# Shaping a nanobody against a WYL domain-containing protein

The target is a WYL domain-containing protein: MPSTAYPLFRNAILGEQQVVCDYGGRSRELCPHIIGTNKRGEEVVLAWQFAGESSGPLPQWRCLKLANVSNARARSGRWHEGGSHRTTQTCVSDIDLDINVHVRKRR

The starting binder is a 123-residue nanobody: EVQLVESGGGLVQPGGSLRLSCAASGFTISTAWMSWVRQAPGKGLEWIGTIFDTGSTEYNPSLKSLVTISRDNSKNTLYLQMNSLRAEDTATYYCAAELNPDYHGWDGDEEYWGQGTTVTVSS

Predicted starting complex, target first:
């Protein structure tokens, strides 16, 4: 079942917007990069968390299950390209939209 | 080795209450996101709720008034309190853990499941 957060995050990727939300009991400030579904068919987003609360390293990549996101809103702000990796990401297995494939390359 | 062992299931009368336990080993539950999920006979999995490492909880809205999730970090144990039980609550109840939820999201999640404990609600 599609989450109510899915269109918001998808549109934020298209517009290179930041997203502020609550996830895992913490306030998050994110730049979403890739949205789709994981191996279990759950809607997920791979996002760079550049600010907010975290139990782990910050800034860092997050794999968010969109059904568990609340209070999401998009906003304009500095785009954060996120940390580089030598391996292929595994958060999103069935990709709907990837900012570096479908958005930024068009510039 | 990560293990999750549910206990406390059994036969209970309608209107009764039951507390299930999930003993965790191989990791510290206060750093994980811990969930309860159930499966009624012949049905799919139904998420009950999650307690996060912060101690905050989220519940399936259809079950929220009937259940309470808690943990005892000193015993490394997760609990599910169920009240006002009905026949439709008959199910196998599983606990699940997502380890390291705010660490290296590039690689997806790390999830473990217990074997489940069976609750039968019958007059």
């Amino acid at each position: 079942m599609p989450s109510t957060a899915y269109p918001l995050f998808r549109n934020a990727i298209l517009g290179e917007q930041q997203v502020v939300c609550d996830y895992g009991g913490r306030s998050r400030e994110l730049c979403p990069h890739i949205i789709g579904t994981n191996k279990r068919g759950e809607e997920v987003v791979l996002a760079w968390q550049f600010a907010g609360e975290s139990s782990g390293p910050l800034p860092q990549w997050r794999c968010l299950k969109l059904a568990n996101v609340s209070n999401a809103r998009a906003r304009s702000g500095r785009w954060h390209e996120g940390g580089s990796h030598r391996t292929t990401q595994t958060c999103v297995s069935d990709i709907d939209l990837d900012i570096n494939v479908h958005v930024r390359k068009r510039r | 080795e990560v293990q999750l062992v549910e206990s406390g299931g059994g036969l209970v009368q309608p209107g009764g209450s039951l507390r299930l336990s999930c003993a965790a080993s191989g990791f510290t539950i206060s750093t994980a996101w811990m969930s309860w999920v159930r499966q009624a006979p012949g049905k799919g999995l139904e998420w009950i709720g999650t307690i996060f490492d912060t101690g905050s909880t989220e519940y399936n809205p259809s079950l929220k008034s009937l259940v309470t999730i808690s943990r005892d970090n000193s015993k490394n144990t997760l609990y599910l309190q169920m009240n006002s039980l009905r026949a439709e609550d008959t199910a196998t109840y599983y606990c699940a853990a997502e380890l390291n939820p705010d660490y290296h999201g590039w690689d997806g999640d790390e999830e473990y499941w217990g074997q489940g404990t069976t609750v039968t609600v019958s007059s």

The site combines target strands, bearing Arg26, Arg28, Trp61, Arg62 and Lys65, with loops around Gly24, Arg40, Ser55 and Thr90. Numbering runs sequentially along each chain, not by an antibody scheme. Every structure and every effect on binding here is computed, not measured.

## The target's loops and arginines

Binder Phe52, in CDR2, rests on target Gly24, and binder Tyr103, in CDR3, on target Pro57. Would F52Y with Y103F make the binder better? Probably, yes: predicted binding improves, and this variant becomes the current lead. Tyr52 now also reaches target Gly25, while Phe103 lies along Ser55, Gly56 and Pro57. Broader contact with these loops may explain the gain, though neither mutation can take the credit alone.

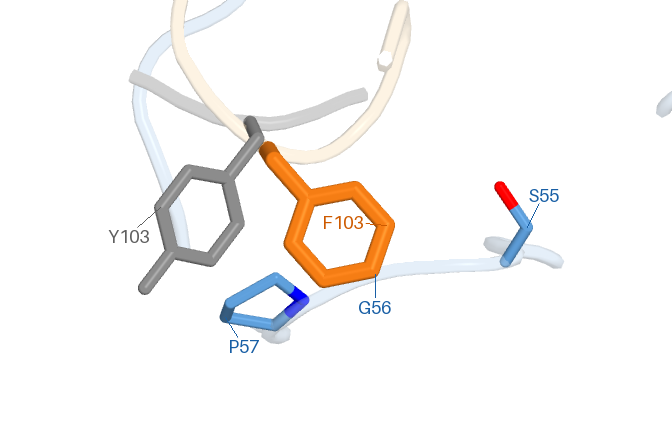
Y103F beside target Ser55, Gly56 and Pro57, with the old side chain gray, the new one orange and target residues blue. These views use one predicted model apiece and draw its polar contacts as dashes; the text goes by what most predictions agree on, which may be fewer bonds.

Binder Trp106 nestles against target Leu46, Trp61, His85, Thr88 and Gln89, and hydrogen-bonds to the backbones of Thr87 and Thr90. Does W106T show enhanced affinity over the current lead? No, predicted affinity is greatly diminished. Thr106 only grazes Thr90, and neighboring binder Asp107 loses its hydrogen bond there. Threonine seems unable to engage the nonpolar surface of Leu46 and Trp61.

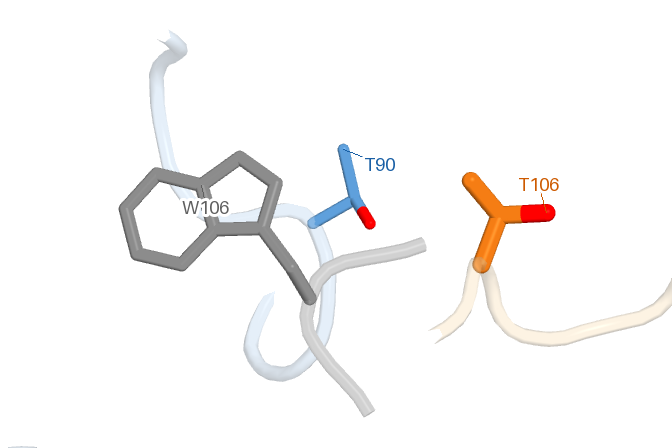
W106T near target Thr90, with the old binder laid onto the new pose.

Binder Asp102 forms salt bridges with target Arg28 and Arg62 and hydrogen-bonds to Ser55. Does D102E cost us anything? No cost is predicted, but no gain either, so the current lead keeps aspartate. Glu102 preserves the salt bridges and bonds to Ser54 instead, while binder Phe103 shifts to target Cys63 and Lys65. Retaining the negative charge probably makes the extra length tolerable.

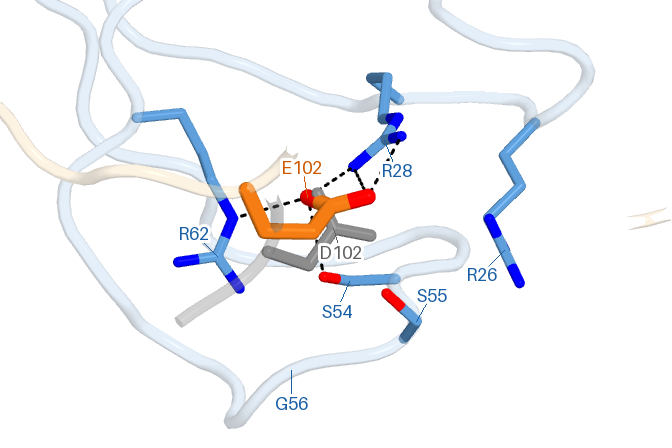
D102E among target Arg28, Ser54, Ser55 and Arg62.

Binder Asp53 pairs with target Arg26, and Trp106 covers the target's Leu46 and Trp61. Rank D53S with W106I against the current lead: which binds more strongly? The lead is predicted to, by far. The variant finds no reliable position on the target, so we have no contacts to read. The lost charge, the lost ring or both could be responsible.

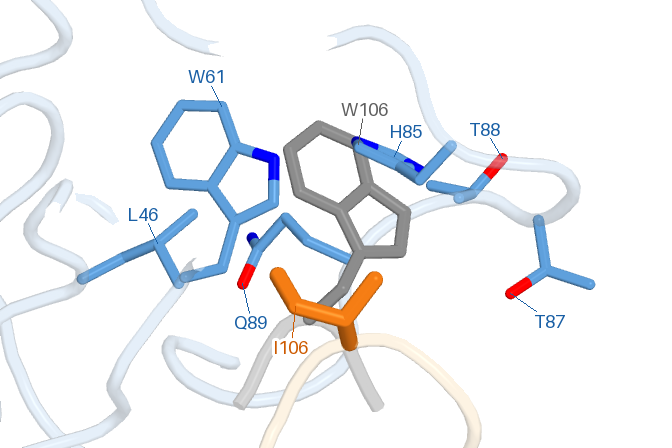
W106I beside target Leu46, Trp61, His85 and Gln89.

Binder Ser56 just brushes target Gly25, while Asp102 holds the target's Arg28 and Arg62. Would S56Y with D102W be preferred for engaging the target? No, the current lead is expected to bind far better. No convincing complex emerges. Replacing an acid between arginines with a bulky neutral ring is a plausible cause, but Tyr56 may contribute.

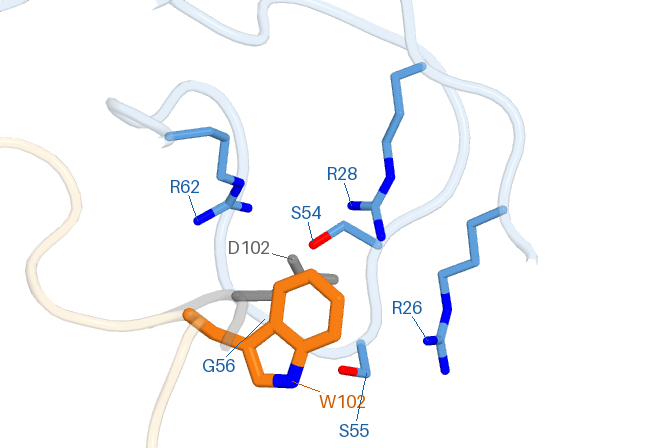
D102W among target Arg26, Arg28, Ser55 and Arg62.

## Around target Tyr23 and Lys65

Binder Trp33, in CDR1, lies against target Tyr23 and Gly24, and binder Glu98 skims target Lys65. Imagine a variant differing only by W33H and E98W: how would its affinity compare? It is predicted to be far lower. Its placement is uncertain, so we cannot tell whether the smaller ring at 33 or the added bulk and lost charge at 98 matter more.

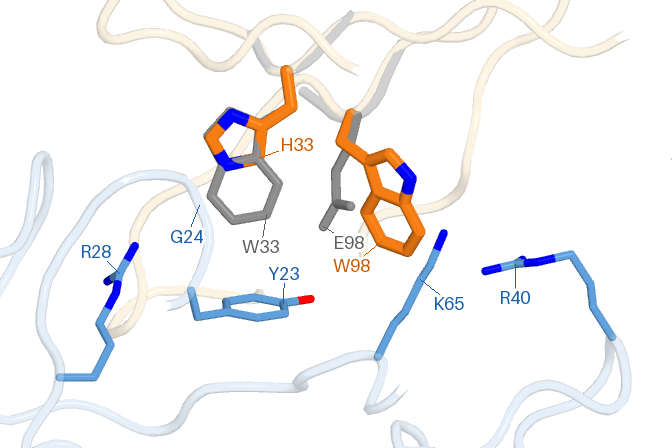
W33H and E98W laid onto the earlier pose, near target Tyr23, Gly24 and Lys65.

Now take binder Glu98, at the edge of target Lys65, together with binder Asp102, between Arg28 and Arg62. Would E98A with D102M make the binder better? Probably not; it looks far worse, with no dependable binding arrangement. Both mutations remove negative charge facing a positive surface. Asp102 has more contacts to lose and is the likelier cause, though this pair cannot establish that.

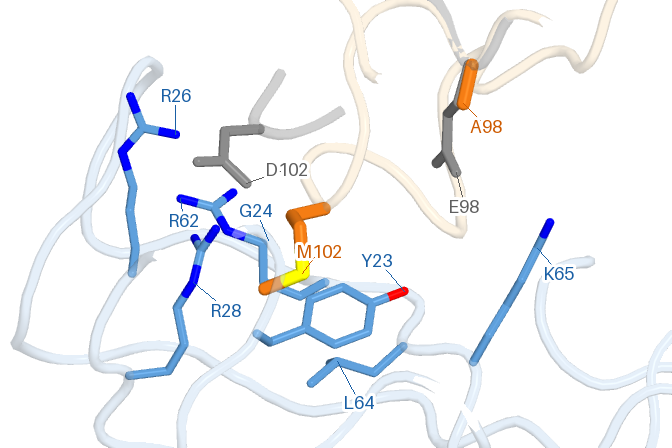
D102M and E98A laid onto the earlier pose, near target Arg28, Arg62 and Lys65.

Return to binder Trp33, on target Tyr23 and Gly24. Does W33L alone enhance affinity? No, computed affinity falls sharply, and the binder cannot be placed with confidence. Leucine is also nonpolar, so this position probably needs more than hydrophobicity, perhaps a broad, flat face against the glycine backbone.

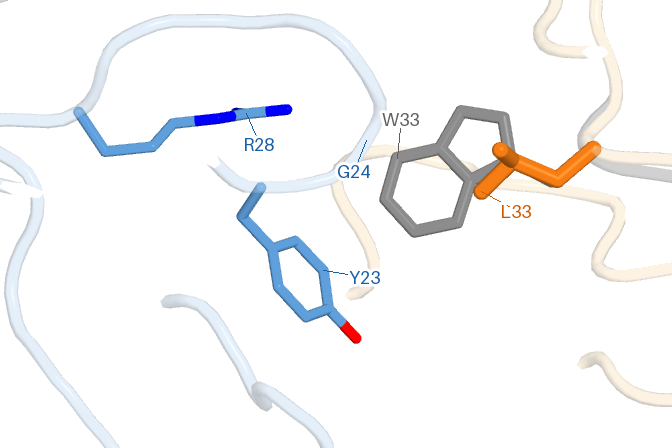
W33L beside target Tyr23, Gly24 and Arg28.

## The patch at target Leu46 and Trp61

Binder Tyr52 covers target Gly24 and Gly25, and binder Trp106 spans Leu46, Trp61 and the Thr90 loop. Does Y52F with W106I cost us anything? Yes, a large loss of binding is predicted. Phe52 keeps the same contacts, which points suspicion at Ile106. It touches Trp61 and Gln89 and bonds through its backbone to Thr90 and Cys91, but misses Leu46. Elsewhere, binder Asp102 and Asp109 lose their salt bridges to target Arg62 and Lys65, respectively, suggesting that CDR3 sits differently.

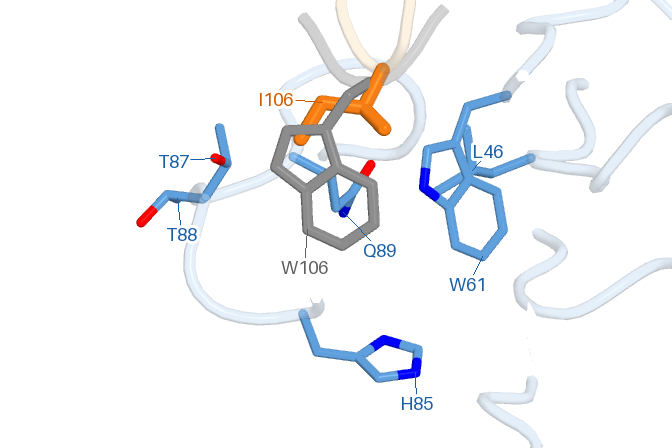
W106I with target Leu46, Trp61, Thr88 and Gln89.

Start again from binder Trp106, which reaches from target Leu46 and Trp61 across to His85 and Thr88. Which binds more strongly, W106P or the current lead? The variant appears stronger in the prediction and becomes the current lead. Pro106 gives up His85, Thr87 and Thr88 but keeps Leu46, Trp61 and Gln89, and its backbone accepts hydrogen bonds from Thr90 and Cys91. Binder Asp107 and Gly108 also make new bonds to Thr90.

Size alone, then, does not decide this position. Tryptophan and proline both touch Leu46, whereas threonine and isoleucine do not. Proline's rigid ring may also hold the loop in a shape suited to backbone pairing.

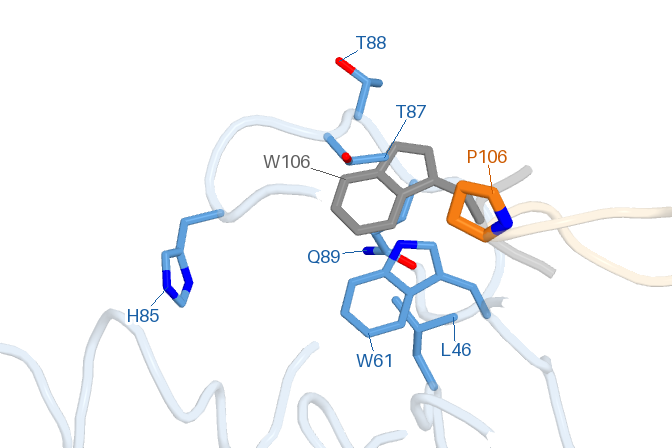
W106P beside target Leu46, Trp61, His85 and Gln89.

## The Gly24 turn and the charged flanks

Binder Trp33 and Tyr52 together cover the target from Tyr23 to Gly25. Would W33Y with Y52E be preferred? No, the current lead is predicted to bind far better. The variant has no trustworthy bound structure. Shrinking one ring and exchanging the other for a flexible acid may leave this turn poorly covered.

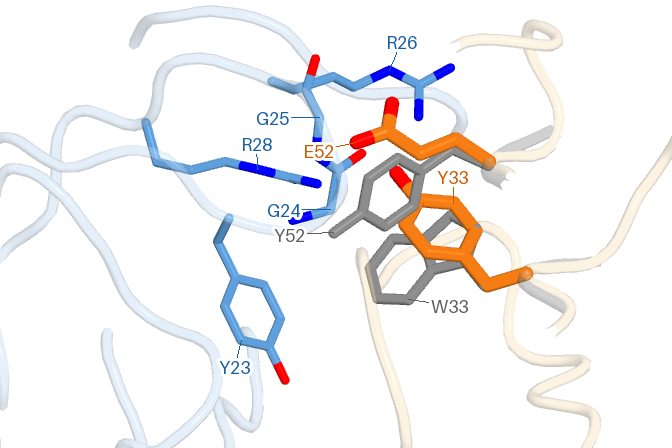
W33Y and Y52E laid onto the earlier pose, near target Tyr23, Gly24 and Gly25.

Binder Asp53 pairs with target Arg26, and binder Glu111 with Arg40 and Lys65, although it also lies near target Glu42. Imagine a variant with D53E and E111K: how would its affinity compare? Modelled affinity is much lower, and no clear docking emerges. Lys111 would plausibly be repelled by Arg40 and Lys65, though the longer acid at 53 may also fit poorly.

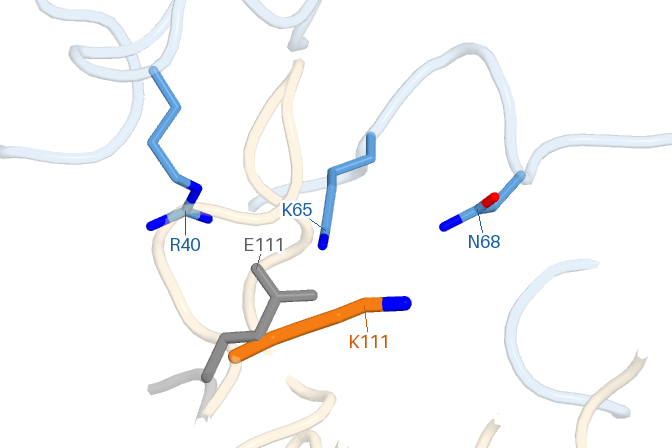
E111K laid onto the earlier pose, near target Arg40, Lys65 and Asn68.

## The strand through target Trp61

Binder Gly105 passes lightly over the target from Gln60 to Cys63. Would G105N make the binder better? Probably not; the prediction is far worse and leaves the binding geometry unresolved. There may be no room for a side chain, or the loop may need backbone angles that glycine adopts most easily.

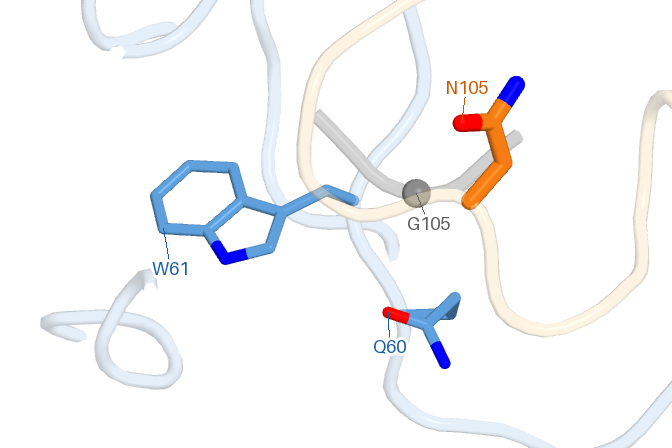
G105N beside target Gln60 and Trp61.

Binder Gly105 skirts that strand, while the backbone of binder Gly108 bonds to target Thr90. Does G105F with G108Q enhance affinity? No, expected affinity drops steeply, again without a credible complex. That fits a need for glycine at 105 but says little about 108 alone.

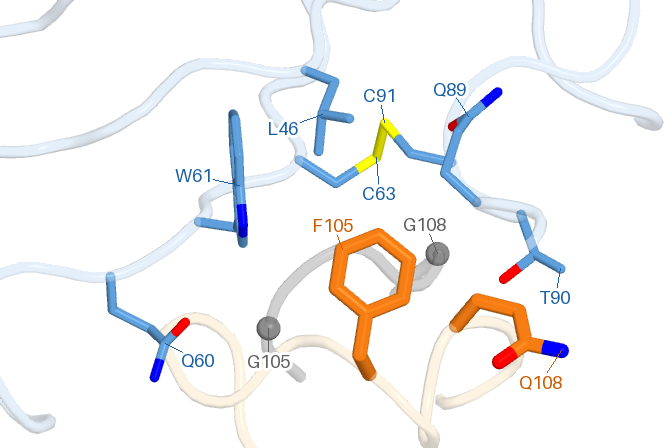
G105F and G108Q near target Trp61, Cys63, Thr90 and Cys91.

## The surfaces at target Pro57 and Tyr23

Binder Phe103 lies along target Ser55, Gly56 and Pro57. Does F103V cost us anything? Yes, much of the predicted binding is lost. Val103 makes no lasting contact, and binder Pro101 loses its backbone hydrogen bond to Ser55, although binder Asp102 gains contacts. Valine is probably too short to reach a surface that phenylalanine and tyrosine both touch.

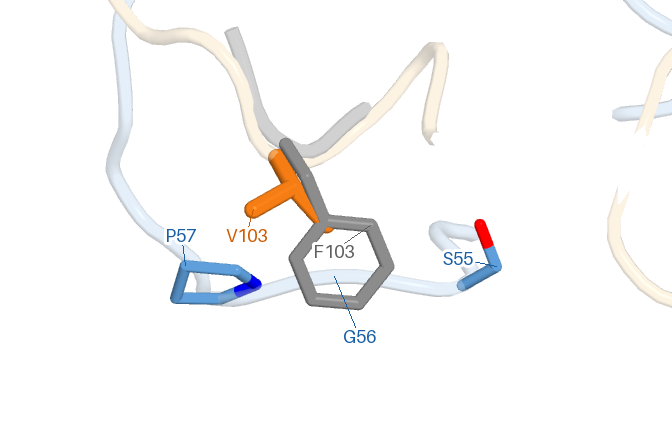
F103V beside target Ser55, Gly56 and Pro57.

Binder Trp33 still rests on target Tyr23 and Gly24. Rank W33Y alone against the current lead: which binds more strongly? The lead is predicted to, plainly though not overwhelmingly. Tyr33 keeps the same partners, and hydrogen bonds elsewhere are both gained and lost, so the contacts do not explain the drop. A smaller aromatic ring may partly replace tryptophan where leucine cannot.

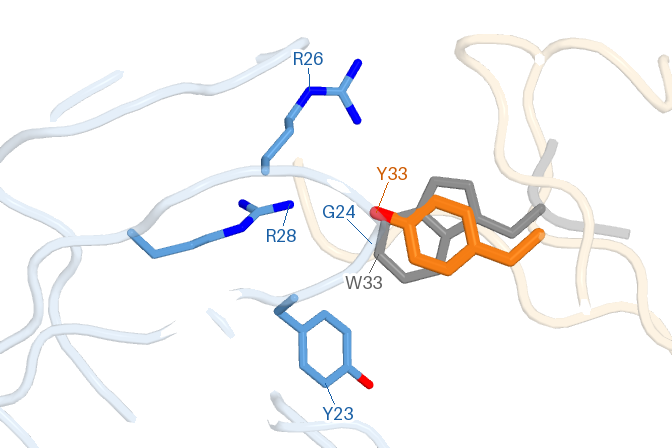
W33Y beside target Tyr23, Gly24, Arg26 and Arg28.

## The whole interface

The best design overall carries F52Y, Y103F and W106P: EVQLVESGGGLVQPGGSLRLSCAASGFTISTAWMSWVRQAPGKGLEWIGTIYDTGSTEYNPSLKSLVTISRDNSKNTLYLQMNSLRAEDTATYYCAAELNPDFHGPDGDEEYWGQGTTVTVSS

It is predicted to bind better than the starting nanobody, with moderate confidence in the modelled interface.

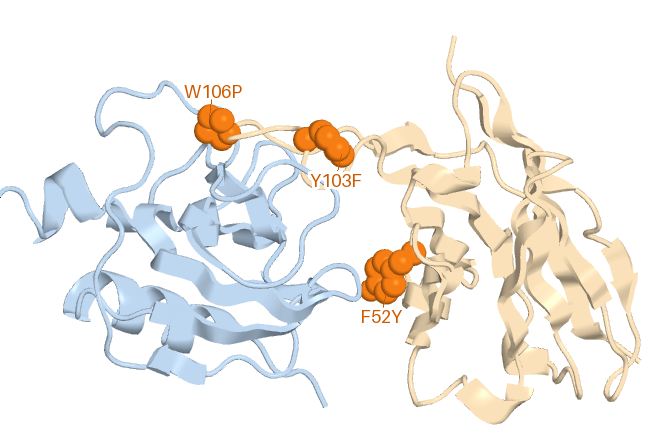
The final complex, with the target pale blue, the binder pale orange and side chains that differ from the start as orange spheres.

So what does this target want from a binder? The predictions favor acids facing its positive residues: Asp or Glu at binder position 102, supported by Asp53, Asp109 and Glu111, although those three are never tested alone. They favor aromatic faces against its glycine-containing loops, with Trp at 33 and the combination of Tyr52 and Phe103. Beside target Leu46 and Trp61, they favor glycine at binder position 105 and proline, ahead of tryptophan, at 106.

They argue against smaller residues at 33, valine at 103, a side chain at 105, and threonine or isoleucine at 106. Removing or reversing the binder's interface acids also looks best avoided, though that evidence comes only from paired mutations.